# Substitutions in a minibinder against PqqD

The target was coenzyme PQQ synthesis protein D (PqqD) from an unclassified Chitinophaga. Its site comprised methionine-rich strands, their adjoining loops and a helical surface bearing charged side chains.

Target sequence: MFSFFRKKPKSDTSSLDALAIYVNKDKYFVRVAHFMEMNYYQSTITVTDPHGPRMITMDPWPETIFLNANGKLTVREYIEETARAYNGNVPALLDKCIIEELEKLVFELRIIELTDVPNAIRPEFEKPRPGAKK

Starting binder, 86 residues: SREEFKYFVKALIKVMKEWLKRVKDKKRRKKLKKALKKAKKLQKENADEEEDDVPEEDKKLAMKNLAIIQEVSEKNGYGPGKVSSN

Computed backbone of the complex, before any changes:
Amino acid sequence: MFSFFRKKPKSDTSSLDALAIYVNKDKYFVRVAHFMEMNYYQSTITVTDPHGPRMITMDPWPETIFLNANGKLTVREYIEETARAYNGNVPALLDKCIIEELEKLVFELRIIELTDVPNAIRPEFEKPRPGAKK
Amino acid sequence: SREEFKYFVKALIKVMKEWLKRVKDKKRRKKLKKALKKAKKLQKENADEEEDDVPEEDKKLAMKNLAIIQEVSEKNGYGPGKVSSN
């Protein structure tokens, strides 16, 4: 659980302080780039940058955010769901870490979009490629 | 799977060809051309294979080509191709 969370954990009733003040907490998020599975490293994907000739790889946290970017959850809902998986032992700064990774995917890489309303994934971004035969 | 690997190698080739159109630096172009030759060889070797298992050495070579692409994209202003978590 832990190495980059070397700061002391807060109480088991974590407040999600970064989420509470996050201006985009009630925005939905949806992936807008297609991707491939690299099966040699279970659960590892490569995303094709829609903005240039770049191939993007991700560590587990940003990968999980990208794969869950289905346009059906707000950022707040996603973070709250993720926090619930810890059964009260929420890592300190979980919300801050997720927000930071999400912000990279949205604003630096532009492979996730934020929307004010639910936004269904476009068909070409729903499943990993190969998506089409000859 | 073999089919996923074939698609991945095809994507590597496509991206490296795009970079060869853009990159002027002689050293980077040489590195890209060398990587492109290796990727095309991988593509040919895997084109007629029906077994689903891909040799580990082929996977490692494909990942080396990916790393080259990511290095080139970063040095040419597209930002990092690798998203590191905390």
């Amino acid at each position: 659980m832990f190495s980059f969370f070397r700061k002391k954990p807060k109480s088991d009733t974590s407040s999600l302080d970064a989420l509470a003040i996050y201006v985009n907490k009630d925005k939905y998020f949806v992936r807008v780039a297609h991707f491939m599975e690299m099966n040699y490293y279970q659960s590892t994907i490569t995303v094709t940058d829609p903005h240039g000739p770049r191939m993007i790889t991700m560590d587990p946290w940003p990968e999980t955010i990208f794969l869950n970017a289905n346009g059906k959850l707000t950022v707040r809902e996603y973070i709250e769901e993720t926090a619930r998986a810890y059964n009260g032992n929420v890592p300190a700064l979980l919300d801050k870490c997720i927000i930071e990774e999400l912000e990279k995917l949205v604003f630096e890489l532009r492979i996730i979009e934020l929307t004010d309303v639910p936004n269904a994934i476009r068909p070409e971004f729903e499943k990993p490629r190969p998506g089409a035969k000859k | 799977s073999r089919e996923e690997f074939k698609y991945f190698v095809k994507a590597l080739i496509k991206v490296m060809k795009e970079w060869l159109k853009r990159v002027k630096d002689k050293k980077r172009r040489k590195k890209l051309k060398k990587a492109l030759k290796k990727a095309k060889k991988l593509q040919k070797e895997n084109a007629d294979e029906e077994e689903d298992d891909v040799p580990e050495e082929d996977k490692k070579l494909a990942m080396k080509n990916l790393a080259i692409i990511q290095e080139v994209s970063e040095k040419n202003g597209y930002g990092p191709g690798k998203v590191s978590s905390n």

Binder helices 1 and 3 covered target M36, M38 and M55, while the binder's C-terminal loop ran alongside target R54 to D59. All structures and outcomes described here were computed, not measured. Each trial altered the reference, meaning the best design so far.

## Trial 1: A11P and E18D

In helix 1, binder A11 touched target M36, and binder E18 touched target P53. The substitutions were expected to weaken binding greatly. No reliable complex emerged, probably because proline disrupted the helix, although E18D may have contributed.

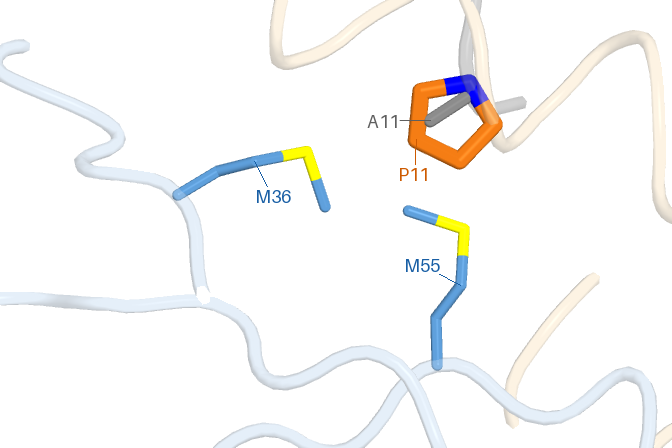
A11P overlaid on the reference pose, with the old side chain gray, the new one orange, and target M36 and M55 blue. In every panel, a dashed line is a polar contact in that particular model; the text follows the consensus of the predictions, so the two can differ.

## Trial 2: R22M and V83W

Binder R22 rested on target P53. In the binder's loop, V83 paired its backbone with target T57 and D59 and touched M58 and P62. The predicted verdict was neutral, so the reference stayed. Methionine preserved the P53 contact, and tryptophan kept the pairing while reaching target K104, E108 and L109. Binder S84 lost its hydrogen bond, perhaps offsetting the new packing.

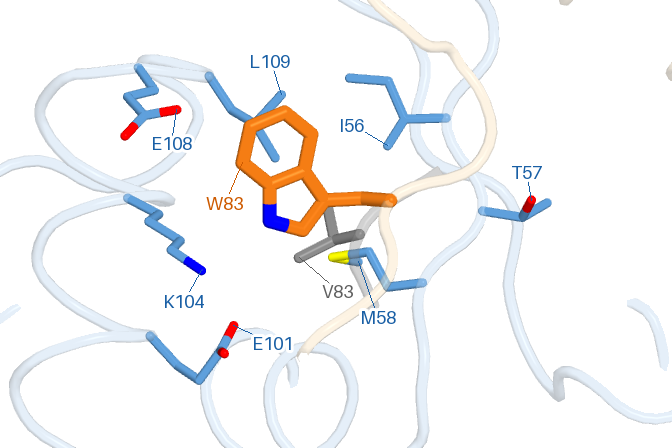
V83W beside target T57, M58, K104, E108 and L109.

## Trial 3: E4K and A11E

In helix 1, binder E4 lay near the like-charged target E37, and binder A11 touched target M36. With these substitutions, the modelled interface became stronger, and both were carried forward. Binder K4 formed a salt bridge with target E37, while E11 kept the M36 contact. Turning repulsion into attraction was the likely benefit, though neither substitution was tested alone.

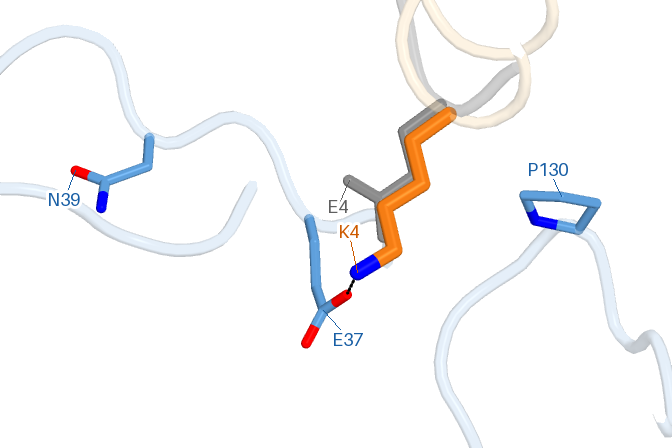
E4K beside target E37, N39 and P130.

## Trial 4: E11V and K82R

Binder E11 lay against target M36, and loop residue K82 only grazed target T57. According to the prediction, the variant held the target better, and it became the reference. Valine touched target M36 and M55, a plausible match of nonpolar surfaces. Arginine hydrogen-bonded to target S43, T57 and the M58 backbone and formed a salt bridge with D59. These contacts alone could not show which substitution mattered.

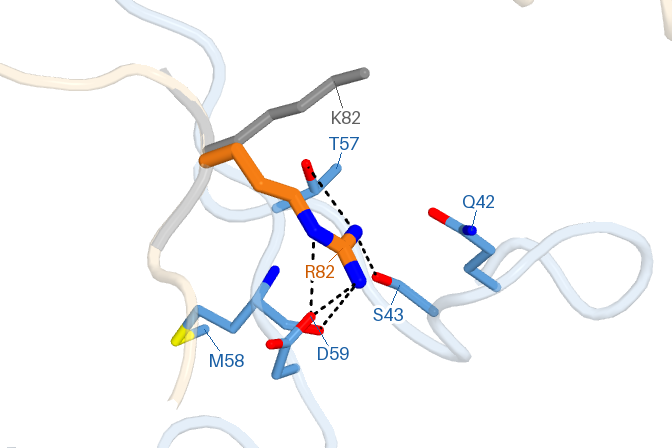
K82R beside target S43, T57, M58 and D59.

## Trial 5: L66Y and G81D

Binder L66, in helix 3, covered target M38 and M55, while loop residue G81 paired with the target T57 backbone. The substitutions were expected to weaken binding sharply. Tyrosine met target Y41, M55 and T57, and aspartate formed a salt bridge with target R54. Binder F8, V15 and K59 all lost contacts, suggesting that the added bulk unsettled the helices.

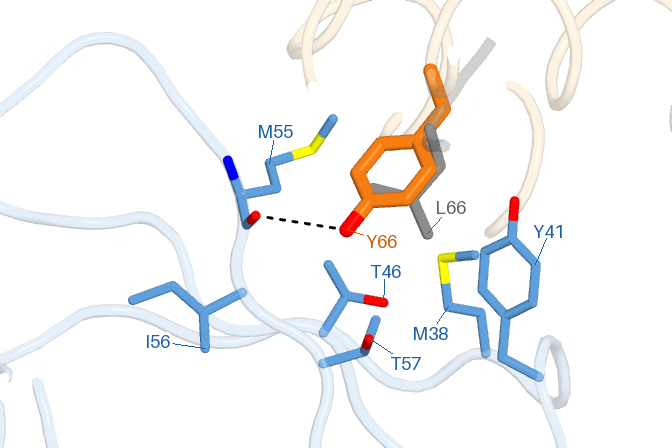
L66Y beside target M38, Y41, M55 and T57.

## Trial 6: F5L and F8W

In helix 1, F5 brushed target Y40, and F8 sat among target M36, M38, T46 and M55. The computed verdict was a large loss. Leucine made no lasting contact. Tryptophan kept the same partners, but binder V15, K59 and M63 lost contacts, so the larger ring may have fitted poorly.

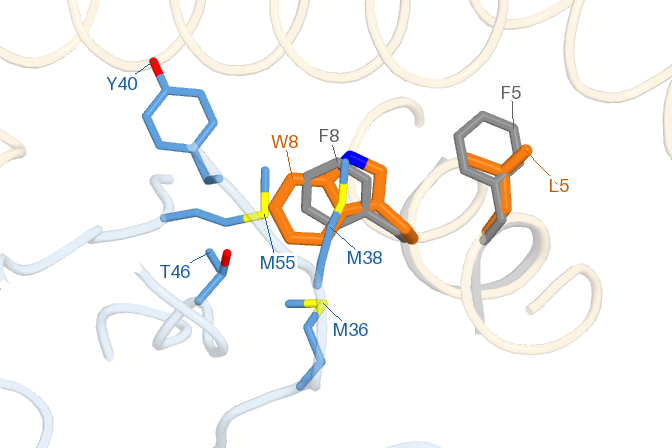
F8W and F5L beside target M36, M38, Y40, T46 and M55.

## Trial 7: K4H and G81W

Binder K4 formed the salt bridge to target E37, and binder G81 paired with target T57. The modelled interface became much weaker. Histidine, usually uncharged, lost the bridge. Tryptophan kept the pairing and touched target R54, but binder R82 lost its bond to the target M58 backbone. Lost charge or a crowded loop could have been responsible.

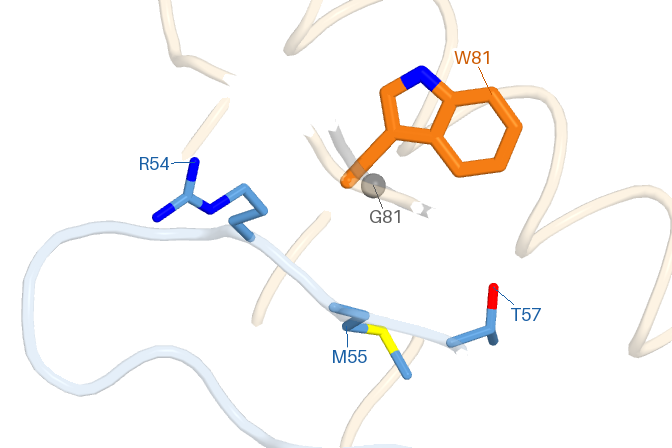
G81W beside target R54, M55 and T57.

## Trial 8: L12K and L66P

Binder L12 and L66 met target M55 from helices 1 and 3, with L66 also touching target M38. The variant was predicted to hold the target far less well. It had no dependable placement, plausibly because proline, which lacks a backbone hydrogen-bond donor, broke helix 3.

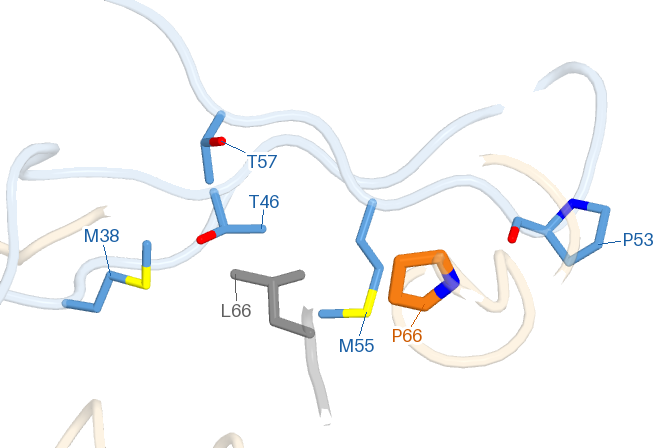
L66P overlaid on the reference pose near target M38, T46 and M55.

## Trial 9: L12Q and Q70L

Binder L12 touched target M55, while Q70 in helix 3 hydrogen-bonded to target T57 and the M55 backbone. The pair was expected to weaken binding greatly. Binder Q12 retained its contact, but L70 only skimmed the strand, and R82 lost its bond to target S43. Leucine's inability to form side-chain hydrogen bonds was the likelier cause.

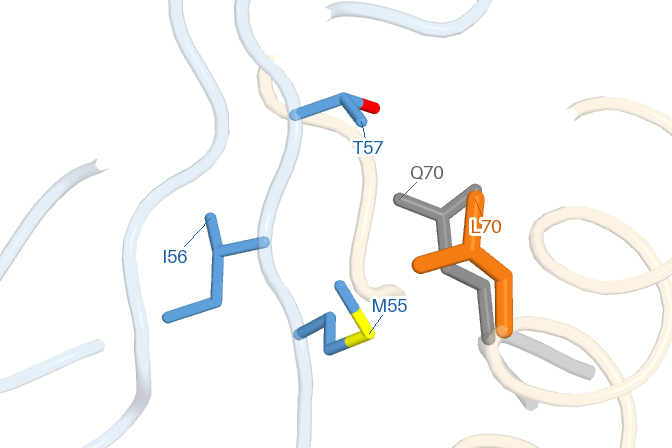
Q70L beside target M55, I56 and T57.

## Trial 10: L12Y and R22L

Along helix 1, L12 contacted target M55 and R22 contacted target P53. The predicted verdict was a large loss. The aromatic ring may have been too bulky at position 12, but without a reliable complex the cause remained unclear.

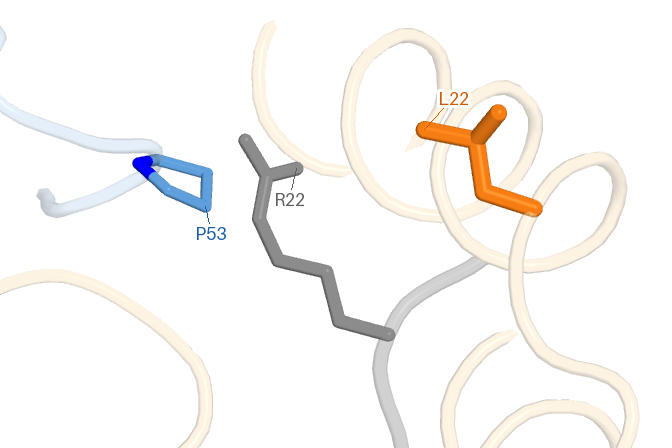
R22L overlaid on the reference pose near target P53.

## Trial 11: Y7T and K59E

Binder Y7, in helix 1, spanned target M36, R129 and P130, while K59 in helix 3 touched target Y40. The computed interface became much weaker. Threonine kept M36 and bonded to the target A132 backbone but missed R129 and P130, and glutamate found no steady partner. Both shorter side chains probably gave up useful packing.

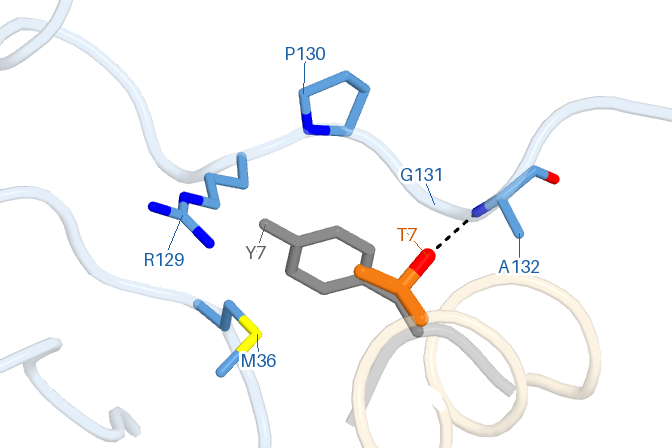
Y7T beside target M36, R129, P130 and A132.

## Trial 12: F5E and V83K

Binder F5 grazed target Y40, and binder V83, besides its backbone pairing, touched target M58, P62 and L105. According to the prediction, the variant was far worse at holding the target. No trustworthy arrangement emerged, and placing charges beside nonpolar surfaces was one possible cause.

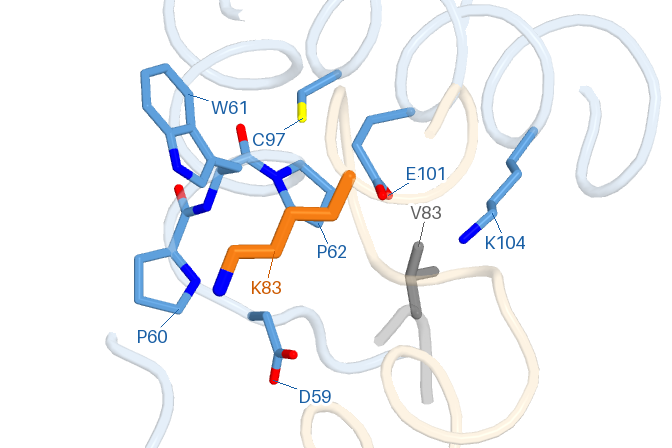
V83K overlaid on the reference pose near target D59, W61, P62 and K104.

## Trial 13: F5I and Y78H

Binder F5 lightly touched target Y40. Loop residue Y78 covered target G52, P53 and R54, bonding to R54 through its backbone. The substitutions were expected to weaken binding severely. The binder could not be placed with confidence, so no contacts explained the result.

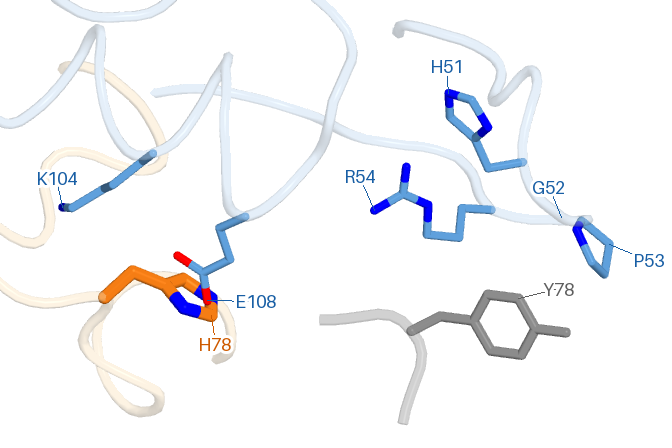
Y78H overlaid on the reference pose near target G52, P53 and R54.

## Trial 14: L12E and W19L

In helix 1, L12 touched target M55, while W19 lay on target P53 and hydrogen-bonded to its backbone. The computed verdict was a gain, and both substitutions entered the reference. Each new residue kept its packing partner. Tryptophan's hydrogen bond disappeared and binder E18 and Y78 lost some packing, but binder S73 now bonded to the target P53 backbone. The backbones of binder P80 and N86 also bonded to target R54 and E101, respectively. The smaller leucine may have let its neighbors settle differently, though its effect was not isolated.

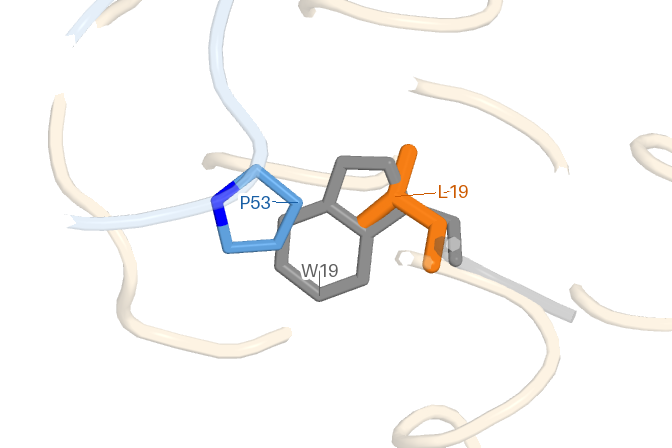
W19L beside target P53.

## Trial 15: E3K and S84A

Binder E3, early in helix 1, touched target P130, and loop residue S84 bonded through its backbone to target K104. The modelled interface became neither stronger nor weaker, and the reference stayed. Both contacts survived, probably because neither required a particular side-chain group.

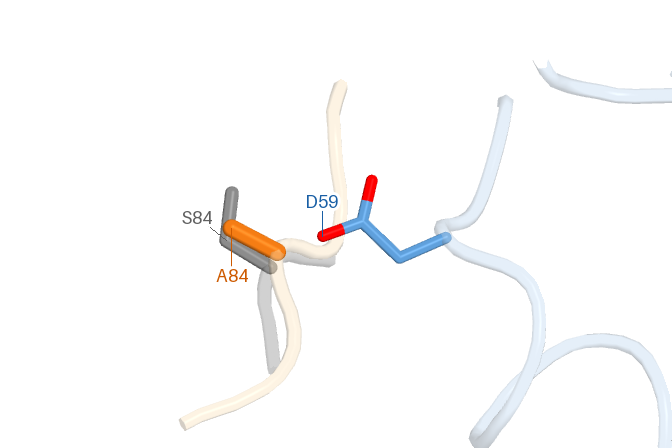
S84A beside target D59.

## Trial 16: F8K and S84E

Binder F8 occupied the patch of target M36, M38, T46 and M55, and binder S84 bonded to target K104. The variant was predicted to hold the target much less well. Glutamate kept the backbone bond, but lysine lost T46 and M55, and the binder shifted. A flexible, charged chain was probably a poor replacement for the ring.

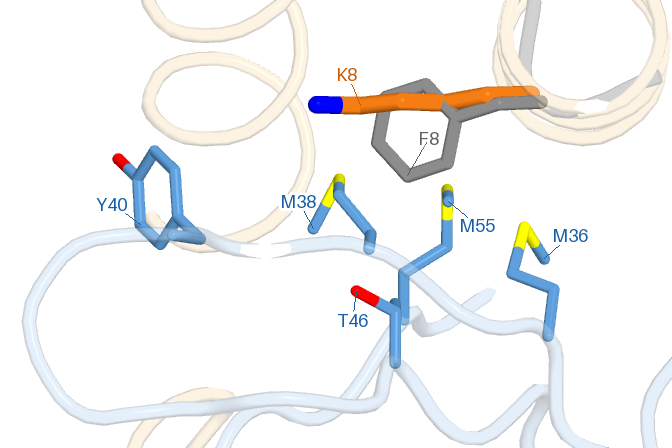
F8K beside target M36, M38, T46 and M55.

## Trial 17: E3D and R82K

Binder E3 touched target P130, while binder R82 engaged target S43, T57, M58 and D59. The substitutions were expected to leave binding about as it was, and neither was kept. Aspartate had no stable contact, and lysine only brushed T57. Arginine's network therefore appeared dispensable, suggesting that E11V had mattered more in trial 4.

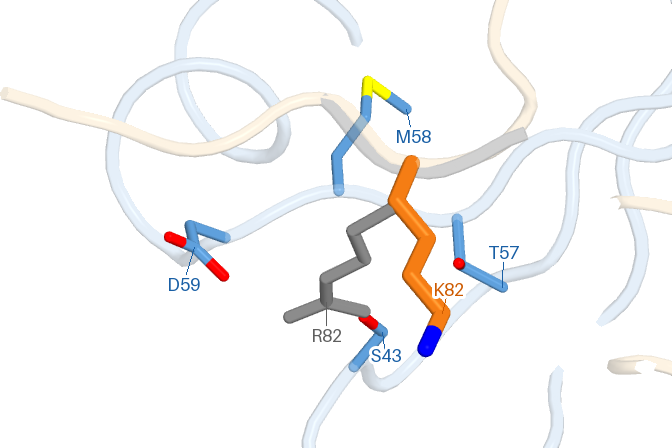
R82K beside target S43, T57, M58 and D59.

## Trial 18: L19F and I69Y

Binder L19 rested on target P53, and I69 in helix 3 rested on target M55. The predicted verdict was a loss. Phenylalanine kept its partner, while tyrosine left M55 and bonded to the backbone of target P53 and R54. Binder R2 gained contacts, but K4 and E12 lost packing and S73 lost its hydrogen bond. The new polar contacts apparently did not repay these losses.

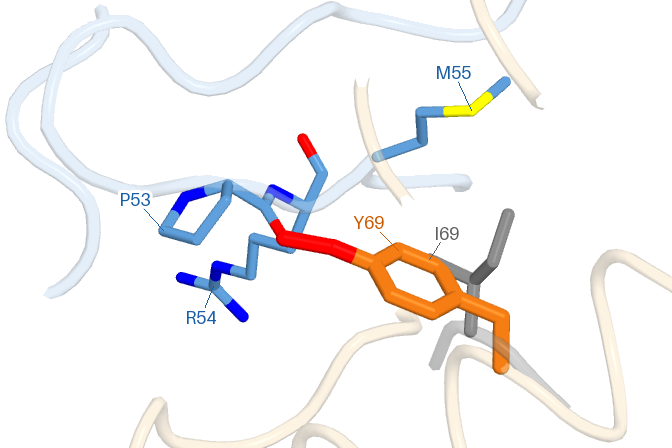
I69Y beside target P53, R54 and M55.

## The best design and its interface

The best design came from trial 14 and carried E4K, A11V, L12E, W19L and K82R. It was predicted to bind far better than the starting binder, with a confidently modelled interface.

Final sequence: SREKFKYFVKVEIKVMKELLKRVKDKKRRKKLKKALKKAKKLQKENADEEEDDVPEEDKKLAMKNLAIIQEVSEKNGYGPGRVSSN

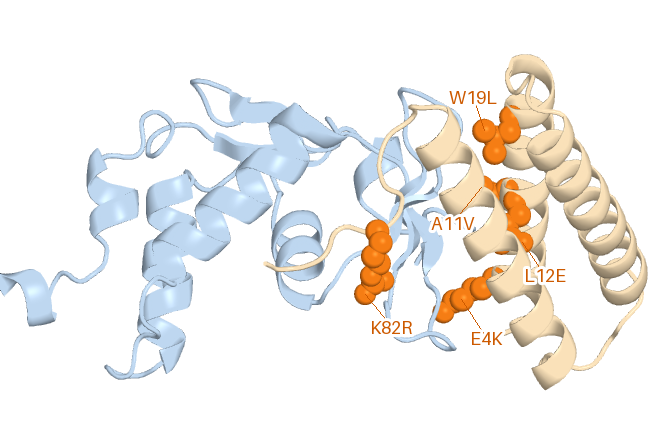
The final complex, with the target pale blue, the binder pale orange and side chains that differ from the start as orange spheres.

The predictions favored closely fitted nonpolar cover over target M36, M38 and M55, supplied by binder F8, V11, V15, M63, L66 and I69. Around this core they favored a positive charge at binder position 4 facing target E37, tyrosines at 7 and 78, leucine at 19 against target P53, and a hydrogen-bonding glutamine at 70. Binder G81 and a nonpolar residue at 83 maintained backbone pairing with the target. Binder positions 3, 82 and 84 tolerated some change, and position 12 accepted glutamate.

Because substitutions came in pairs, these individual preferences remained inferences. The predictions disfavored variants with proline in the helices, added bulk at binder positions 8, 66, 69 or 81, or lysine at 8 or 83, as well as those that gained polar contacts at the expense of packing on the target's methionines.